# Nanobody design against a Pseudomonadota zinc ribbon domain-containing protein

Target sequence: MMERCPVCRARFKQDPVCSRCGADLSSLLAIETEAAALERQAVVLLGVGQWIEARQAADRALALQHSPLALAVREFARRELLDRETGLIERLLQ

Starting nanobody, numbered sequentially like the target: QVQLQESGGGLVQAGGSLRLSCAASGSLGSGYLAGWYRQAPGKQREFVAISIGELTDYAGSVKGRFTISRDNAKNTVYLQMNSLEPEDTAVYYCNVGFRGRAYWGQGTQVTVSA

Backbone model:
Amino acid sequence: MMERCPVCRARFKQDPVCSRCGADLSSLLAIETEAAALERQAVVLLGVGQWIEARQAADRALALQHSPLALAVREFARRELLDRETGLIERLLQ
Amino acid sequence: QVQLQESGGGLVQAGGSLRLSCAASGSLGSGYLAGWYRQAPGKQREFVAISIGELTDYAGSVKGRFTISRDNAKNTVYLQMNSLEPEDTAVYYCNVGFRGRAYWGQGTQVTVSA
Repeated sequence: MMERCPVCRARFKQDPVCSRCGADLSSLLAIETEAAALERQAVVLLGVGQWIEARQAADRALALQHSPLALAVREFARRELLDRETGLIERLLQ
Repeated sequence: QVQLQESGGGLVQAGGSLRLSCAASGSLGSGYLAGWYRQAPGKQREFVAISIGELTDYAGSVKGRFTISRDNAKNTVYLQMNSLEPEDTAVYYCNVGFRGRAYWGQGTQVTVSA
């Protein structure tokens, strides 16, 4: 998350135009905002056990910017889906 | 099947601290997801904190004040809450993602008075 204006280093206030130097940050802010929203969505979905949806949201977040958290969500969801699939197969083979 | 039991809630003055605990009924090992959520009266449940492996993340409103941690030997997840504000008043729920399933506790009330 951007903490300071990349032009003048003033503390960033989540404004598309820097209040100190007037730089237009709207495109950068929009990308960061969308990526953060998708990452949050992925975390919430993972926590409630919606593994497929969590993986999809994490993939979308990763398409916008690198995120170790989104990578971890994706990997955790993939592992949980594999565990569910394995358990289903074992019950069917009984 | 895993049962989760939260504890550590209560009434505290603004600026105070609480530590919530979430004890699991069985061994979770080290590969589980842990999280904390909260629901204030009249509002939707909201994300507070998550721990996935060695990564943690927090809601913006609690970052820097709250810390999620876990003790895998005790199968217990913690939420350390410092610099509490009246807006932190809510029922706090822990959850765990483990072996293809998500589990939730029954919640513990935290009330922060001015």

All structures and effects described here were computed, and none was confirmed by experiment.

## The CDR loops and the target's helical face

Trial 1 made the binder swaps L33->V/D57->M/R101->L. L33 had packed against target L46 and F76, D57 had formed a salt bridge with target R40 and touched L69, and R101 had grazed target W51 and E80. The modelled interaction got much weaker. No reliable pose emerged, and the loss could not be assigned to one swap.

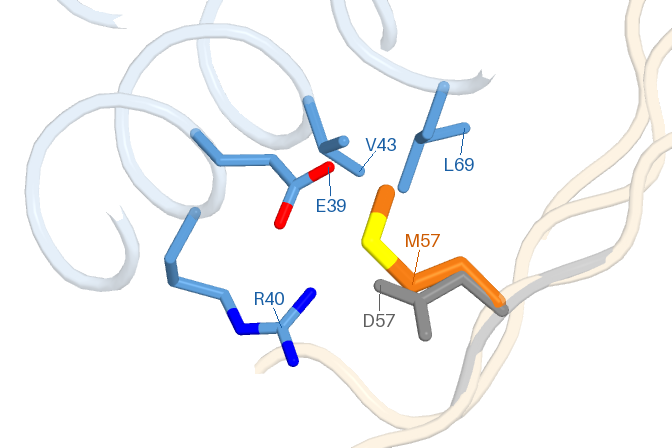
D57->M overlaid on the starting pose near target R40, V43 and L69, with the old side chain gray, the new one orange and target residues blue. Only one of the repeated predictions is pictured each time, with dashes for its possible hydrogen bonds; a bond that most other predictions lack is treated as absent in the text.

Trial 2 tested G97->F in CDR3, where the glycine had brushed target W51 and F76. This was predicted to be deleterious. The pose was too uncertain to show why.

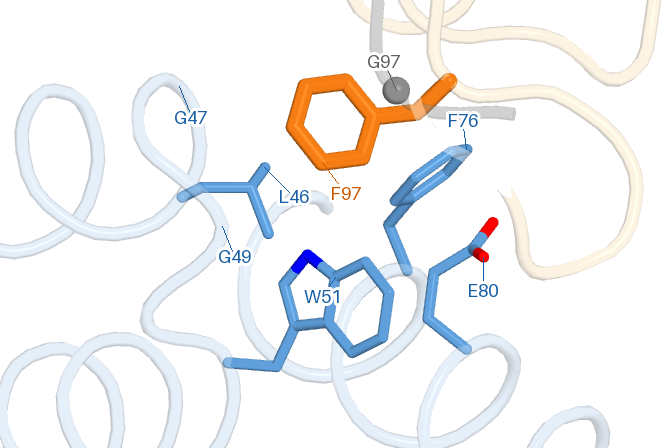
G97->F beside target L46, W51 and F76.

Trial 3 combined G31->N/G53->L/L55->E. G31 had lain lightly against target F76 and R79, G53 had no steady partner, and L55 had rested on target P68. The set was predicted to boost binding and became the incumbent. N31 hydrogen-bonded to target R79, L53 packed against A72 and E75, and E55 spanned P68, L69 and A72. Replacing glycines probably filled unused space, though no swap was tested separately.

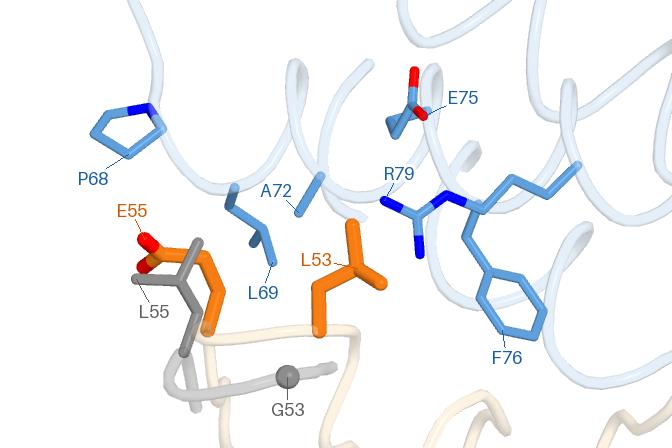
L55->E and G53->L along target P68, L69, A72 and E75.

Trial 4 made R101->I in CDR3, replacing an arginine that only skimmed target W51 and E80. Predicted binding fell sharply, and no dependable pose remained. Such light contacts did not explain the drop, although the charge or its influence on loop shape may have mattered.

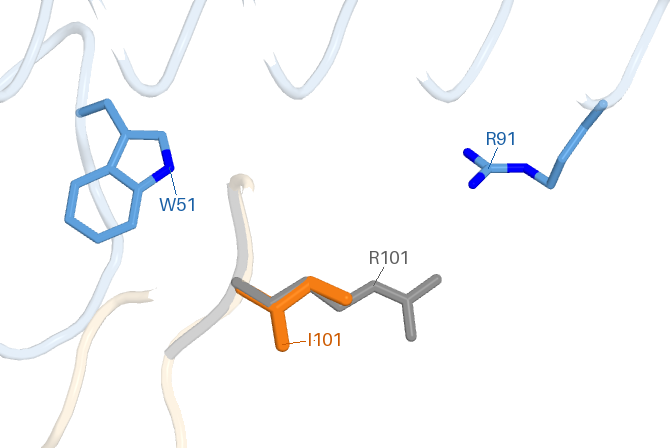
R101->I overlaid on the incumbent's pose near target W51 and R91.

## Around target F76 and R40

Trial 5 introduced N31->Y/I52->Y/D57->Y. N31 had bonded to target R79, I52 had nestled among target L46, A72, V73 and F76, and D57 had paired with target R40. The modelled interaction became far weaker, with no trustworthy pose. Tyrosine may have crowded the snug site at 52, but this was not isolated.

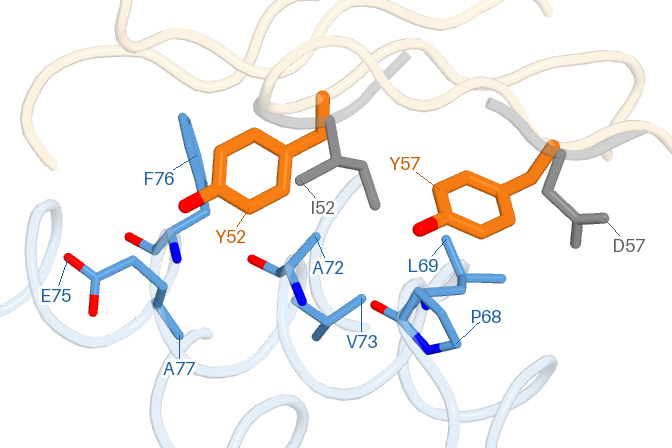
I52->Y and D57->Y overlaid on the incumbent's pose near target L69, A72, V73 and F76.

Trial 6 tried L33->V/D57->I/R99->T. L33 had contacted target L46 and F76, D57 had held target R40, and the backbone of R99 had hydrogen-bonded to target E80. These swaps were predicted to diminish binding greatly. The pose was again uncertain, and shorter reach at 33 was only one possible cause.

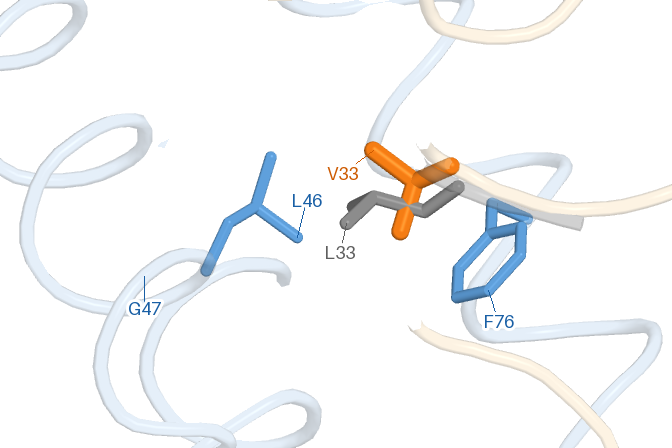
L33->V near target L46, G47 and F76.

Trial 7 made N31->F/Y32->N/R99->K. N31 and R99 had hydrogen-bonded to target R79 and E80, respectively, while Y32 had grazed target F76. The combination was predicted to be neutral, so the incumbent stayed. F31 found no steady partner and K99 only brushed E80, but N32 packed against F76 and binder L33 reached target W51. Gains and losses may have cancelled.

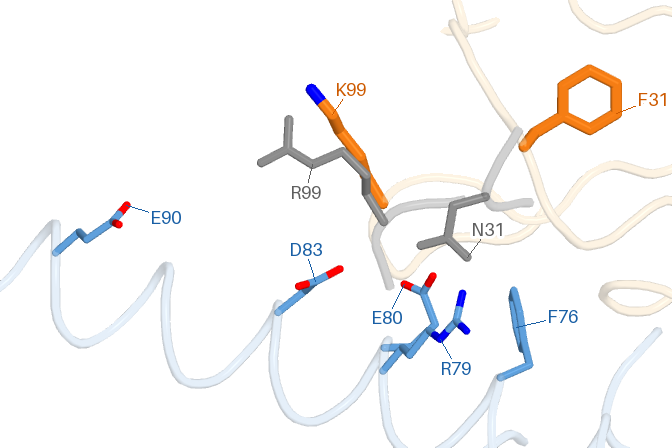
R99->K and N31->F near target F76, R79, E80 and D83.

Trial 8 applied N31->R/I52->T/F98->N. N31 had bonded to target R79, I52 had occupied the hydrophobic patch around target V73, and F98 had lightly touched target E80. Modelled binding weakened severely, leaving no reliable pose. A smaller, polar residue at 52 or charge repulsion between R31 and target R79 could have contributed.

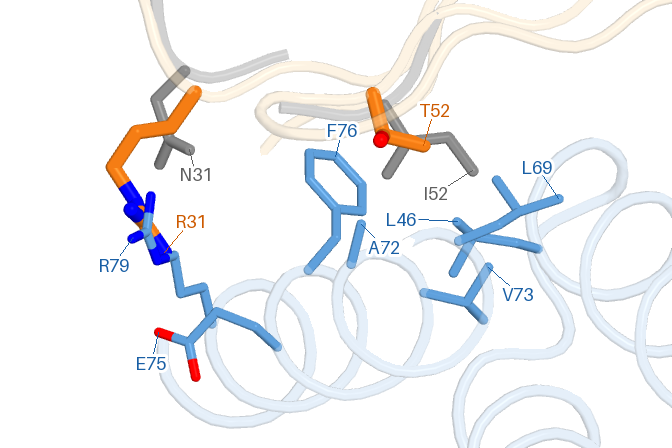
I52->T and N31->R overlaid on the incumbent's pose near target V73, F76 and R79.

Trial 9 changed only D57->W in CDR2, where aspartate had paired with target R40 and touched L69. This was predicted to be strongly deleterious. W57 lay against target P68 and L69 but not R40. Binder F47 and the Y58 backbone also lost R40, and binder E55 lost L69. The bulky ring apparently gave up the R40 contacts without an adequate replacement.

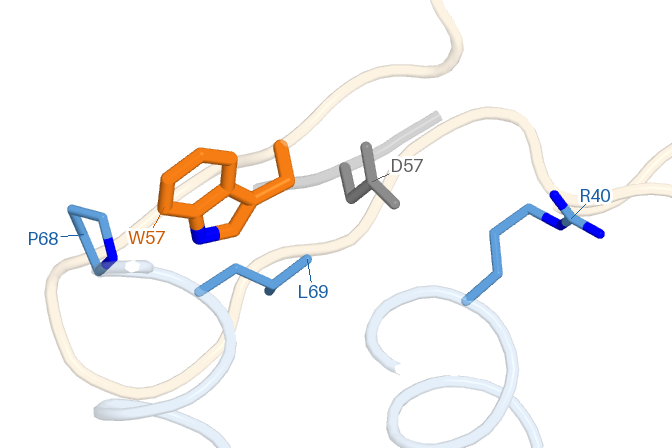
D57->W among target R40, P68 and L69.

## CDR3 and the surface from target W51 to E80

Trial 10 repeated G97->F, now on the incumbent carrying N31, L53 and E55, where G97 had only grazed target F76. The modelled interaction got stronger, and the swap was kept. F97 packed against target L46, G49, W51, F76 and E80. Binder L53 gained target F76 and binder A102 gained V48, while binder L33, F47 and I52 lost F76, V43 and L46, respectively.

The ring likely filled a largely hydrophobic space that glycine had left open. Given trial 2, the benefit seemed to depend on the earlier CDR1 and CDR2 swaps, perhaps because they steadied the pose.

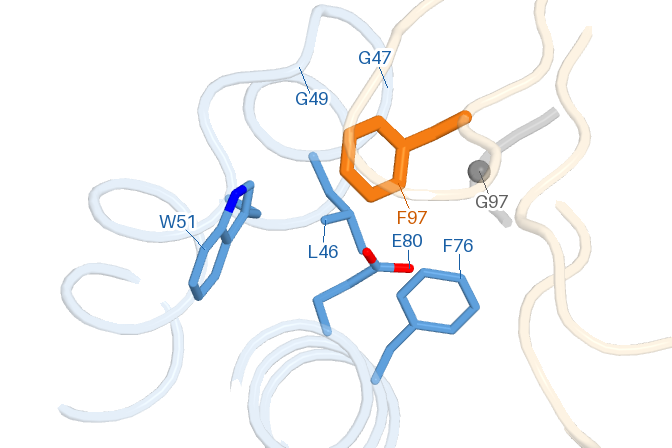
G97->F among target L46, G49, W51, F76 and E80.

Trial 11 tested Y32->I/L53->Y/F97->M. Y32 had brushed target F76, L53 had covered target A72, E75 and F76, and F97 had filled the site by target W51. The set was predicted to diminish binding. I32 and Y53 kept their predecessors' partners. M97 retained W51 and F76 but traded L46, G49 and E80 for G47 and V48. A flexible chain may have fitted less well than a flat ring, though the other swaps could also have contributed.

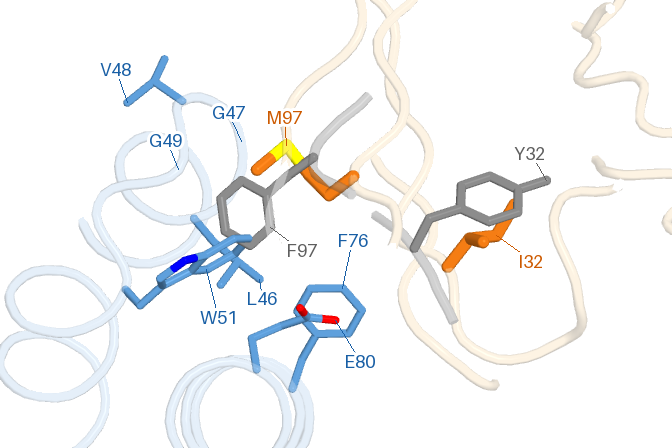
F97->M and Y32->I near target G47, V48, W51 and F76.

Trial 12 combined Y32->L/D57->L/N95->I. Y32 had skimmed target F76, D57 had paired with target R40, and N95 had hydrogen-bonded to the backbone of target G47. Predicted binding dropped steeply, and no clear pose was found. Neither L57 nor I95 could form those polar side-chain bonds, which may have played a part.

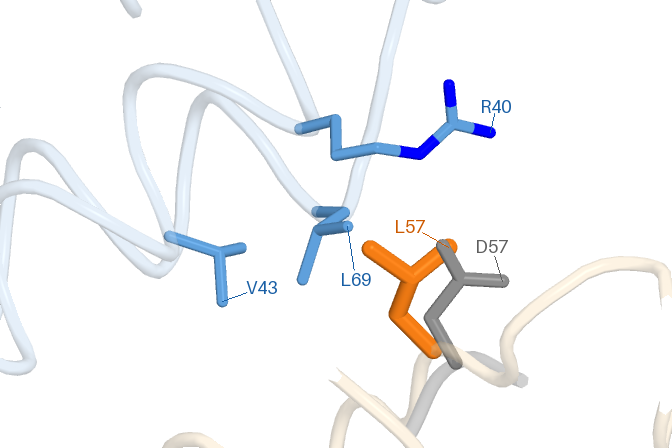
D57->L near target R40, V43 and L69.

Trial 13 made R99->M, at an arginine that by then only grazed target E80. The swap was predicted to be highly deleterious. M99 grazed E80 too, and binder F97 lost target L46. That small shift hardly explained the outcome. Positive charge may have mattered near this acidic stretch, consistent with lysine being tolerated in trial 7.

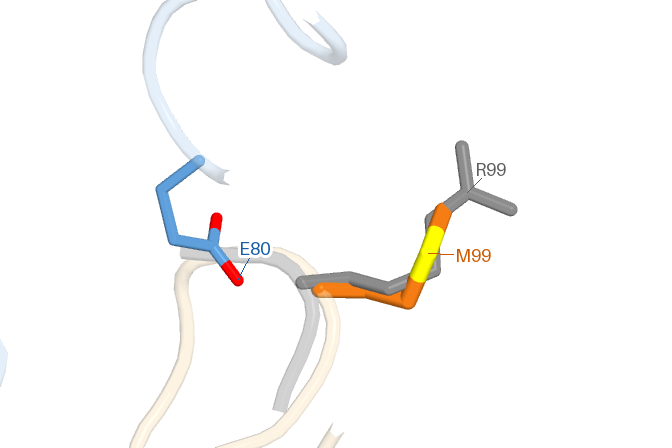
R99->M beside target E80.

Trial 14 introduced I52->Y/R99->K/G100->K. I52 had packed against target A72, V73 and F76, R99 had brushed target E80, and the G100 backbone had bonded to E80. The modelled interaction got much weaker, without a credible pose. Crowding at 52 or loss of glycine's backbone freedom at 100 were plausible causes.

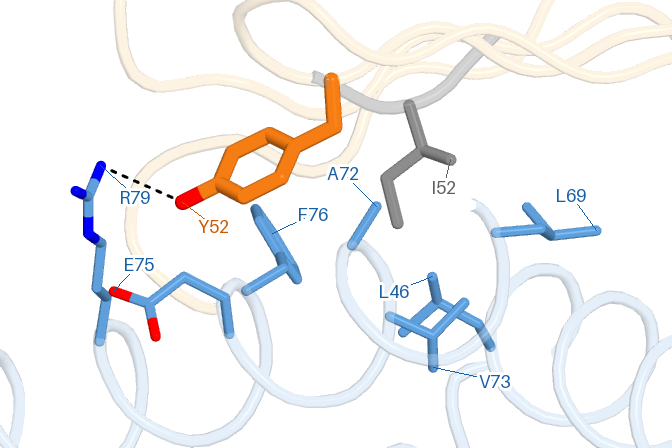
I52->Y near target A72, V73 and F76.

## CDR1 and the patch around target V43 and L46

Trial 15 made L33->F/D57->Y/F98->R. L33 had touched target L46, D57 had engaged target R40 and L69, and F98 had no steady partner. The set was predicted to be beneficial and became the incumbent. F33 reached target L46 and F76, Y57 packed against R40, V43 and L69, and R98 made no lasting contact. Binder N31, F47 and I50 gained target F76, V43 and L46, respectively.

Broader packing apparently outweighed losing the salt bridge, F47's contact with R40, and the hydrogen bonds from N31 and Y58. Unlike tryptophan, tyrosine at 57 stayed against R40. No swap could be credited alone, and Y57 had also been in the much weaker modelled complex of trial 5.

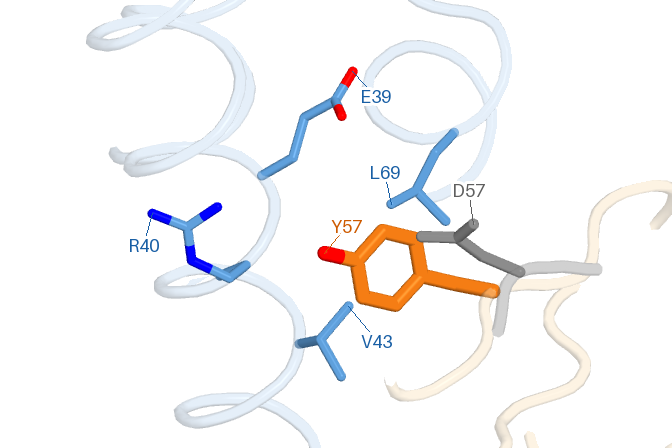
D57->Y among target R40, V43 and L69.

Trial 16 tested L28->I, at a CDR1 residue with no steady target contact. This was predicted to diminish binding substantially. I28 also stayed clear of the target, while binder F33 gained target G47 and binder L53 lost R79. The contacts did not explain so large a loss, though branching near the backbone may have altered the loop.

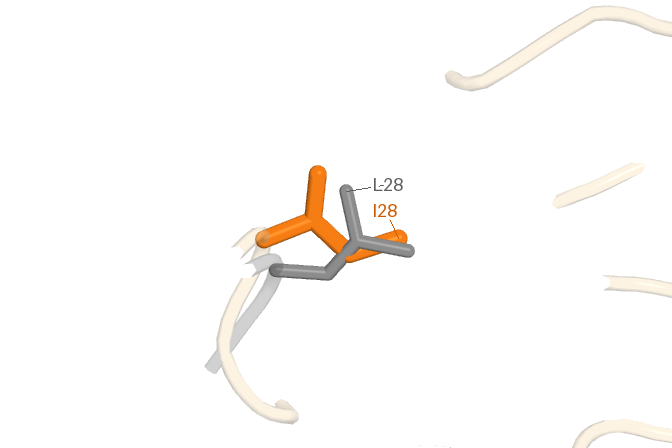
L28->I, with no target residue close enough to be drawn.

## The whole interface

The best design came from trial 15 and carried G31->N/L33->F/G53->L/L55->E/D57->Y/G97->F/F98->R. It was predicted to bind far better than the start, with moderate confidence in the modelled interface.

Final sequence: QVQLQESGGGLVQAGGSLRLSCAASGSLGSNYFAGWYRQAPGKQREFVAISILEETYYAGSVKGRFTISRDNAKNTVYLQMNSLEPEDTAVYYCNVFRRGRAYWGQGTQVTVSA

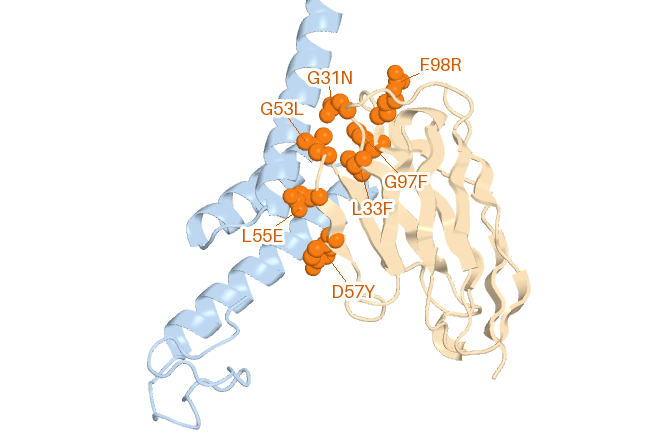
The final complex, with the target pale blue, the binder pale orange and side chains that differ from the start as orange spheres.

The predictions favored hydrophobic packing around target F76. Binder F33 covered L46 and F76, I52 fitted against A72, V73 and F76, L53 lay along A72 to R79, and F97 joined F76 to W51 and G49. Binder F47 and I50 covered target V43. At the edges, the models favored N31 against target F76 and R79, E55 against P68, L69 and A72, and a residue at 57 that engaged R40, either aspartate or, alongside F33 and R98, tyrosine.

In CDR3 they favored a positive residue at 99, where arginine finally formed a salt bridge with target D83, and retaining G100, whose backbone bonded to target E80. They disfavored tryptophan at 57, methionine at 99, and isoleucine at 28 or 101. Tyrosine or threonine at 52, valine at 33 and aliphatic residues at 57 also accompanied large predicted losses, but were tested only in combination.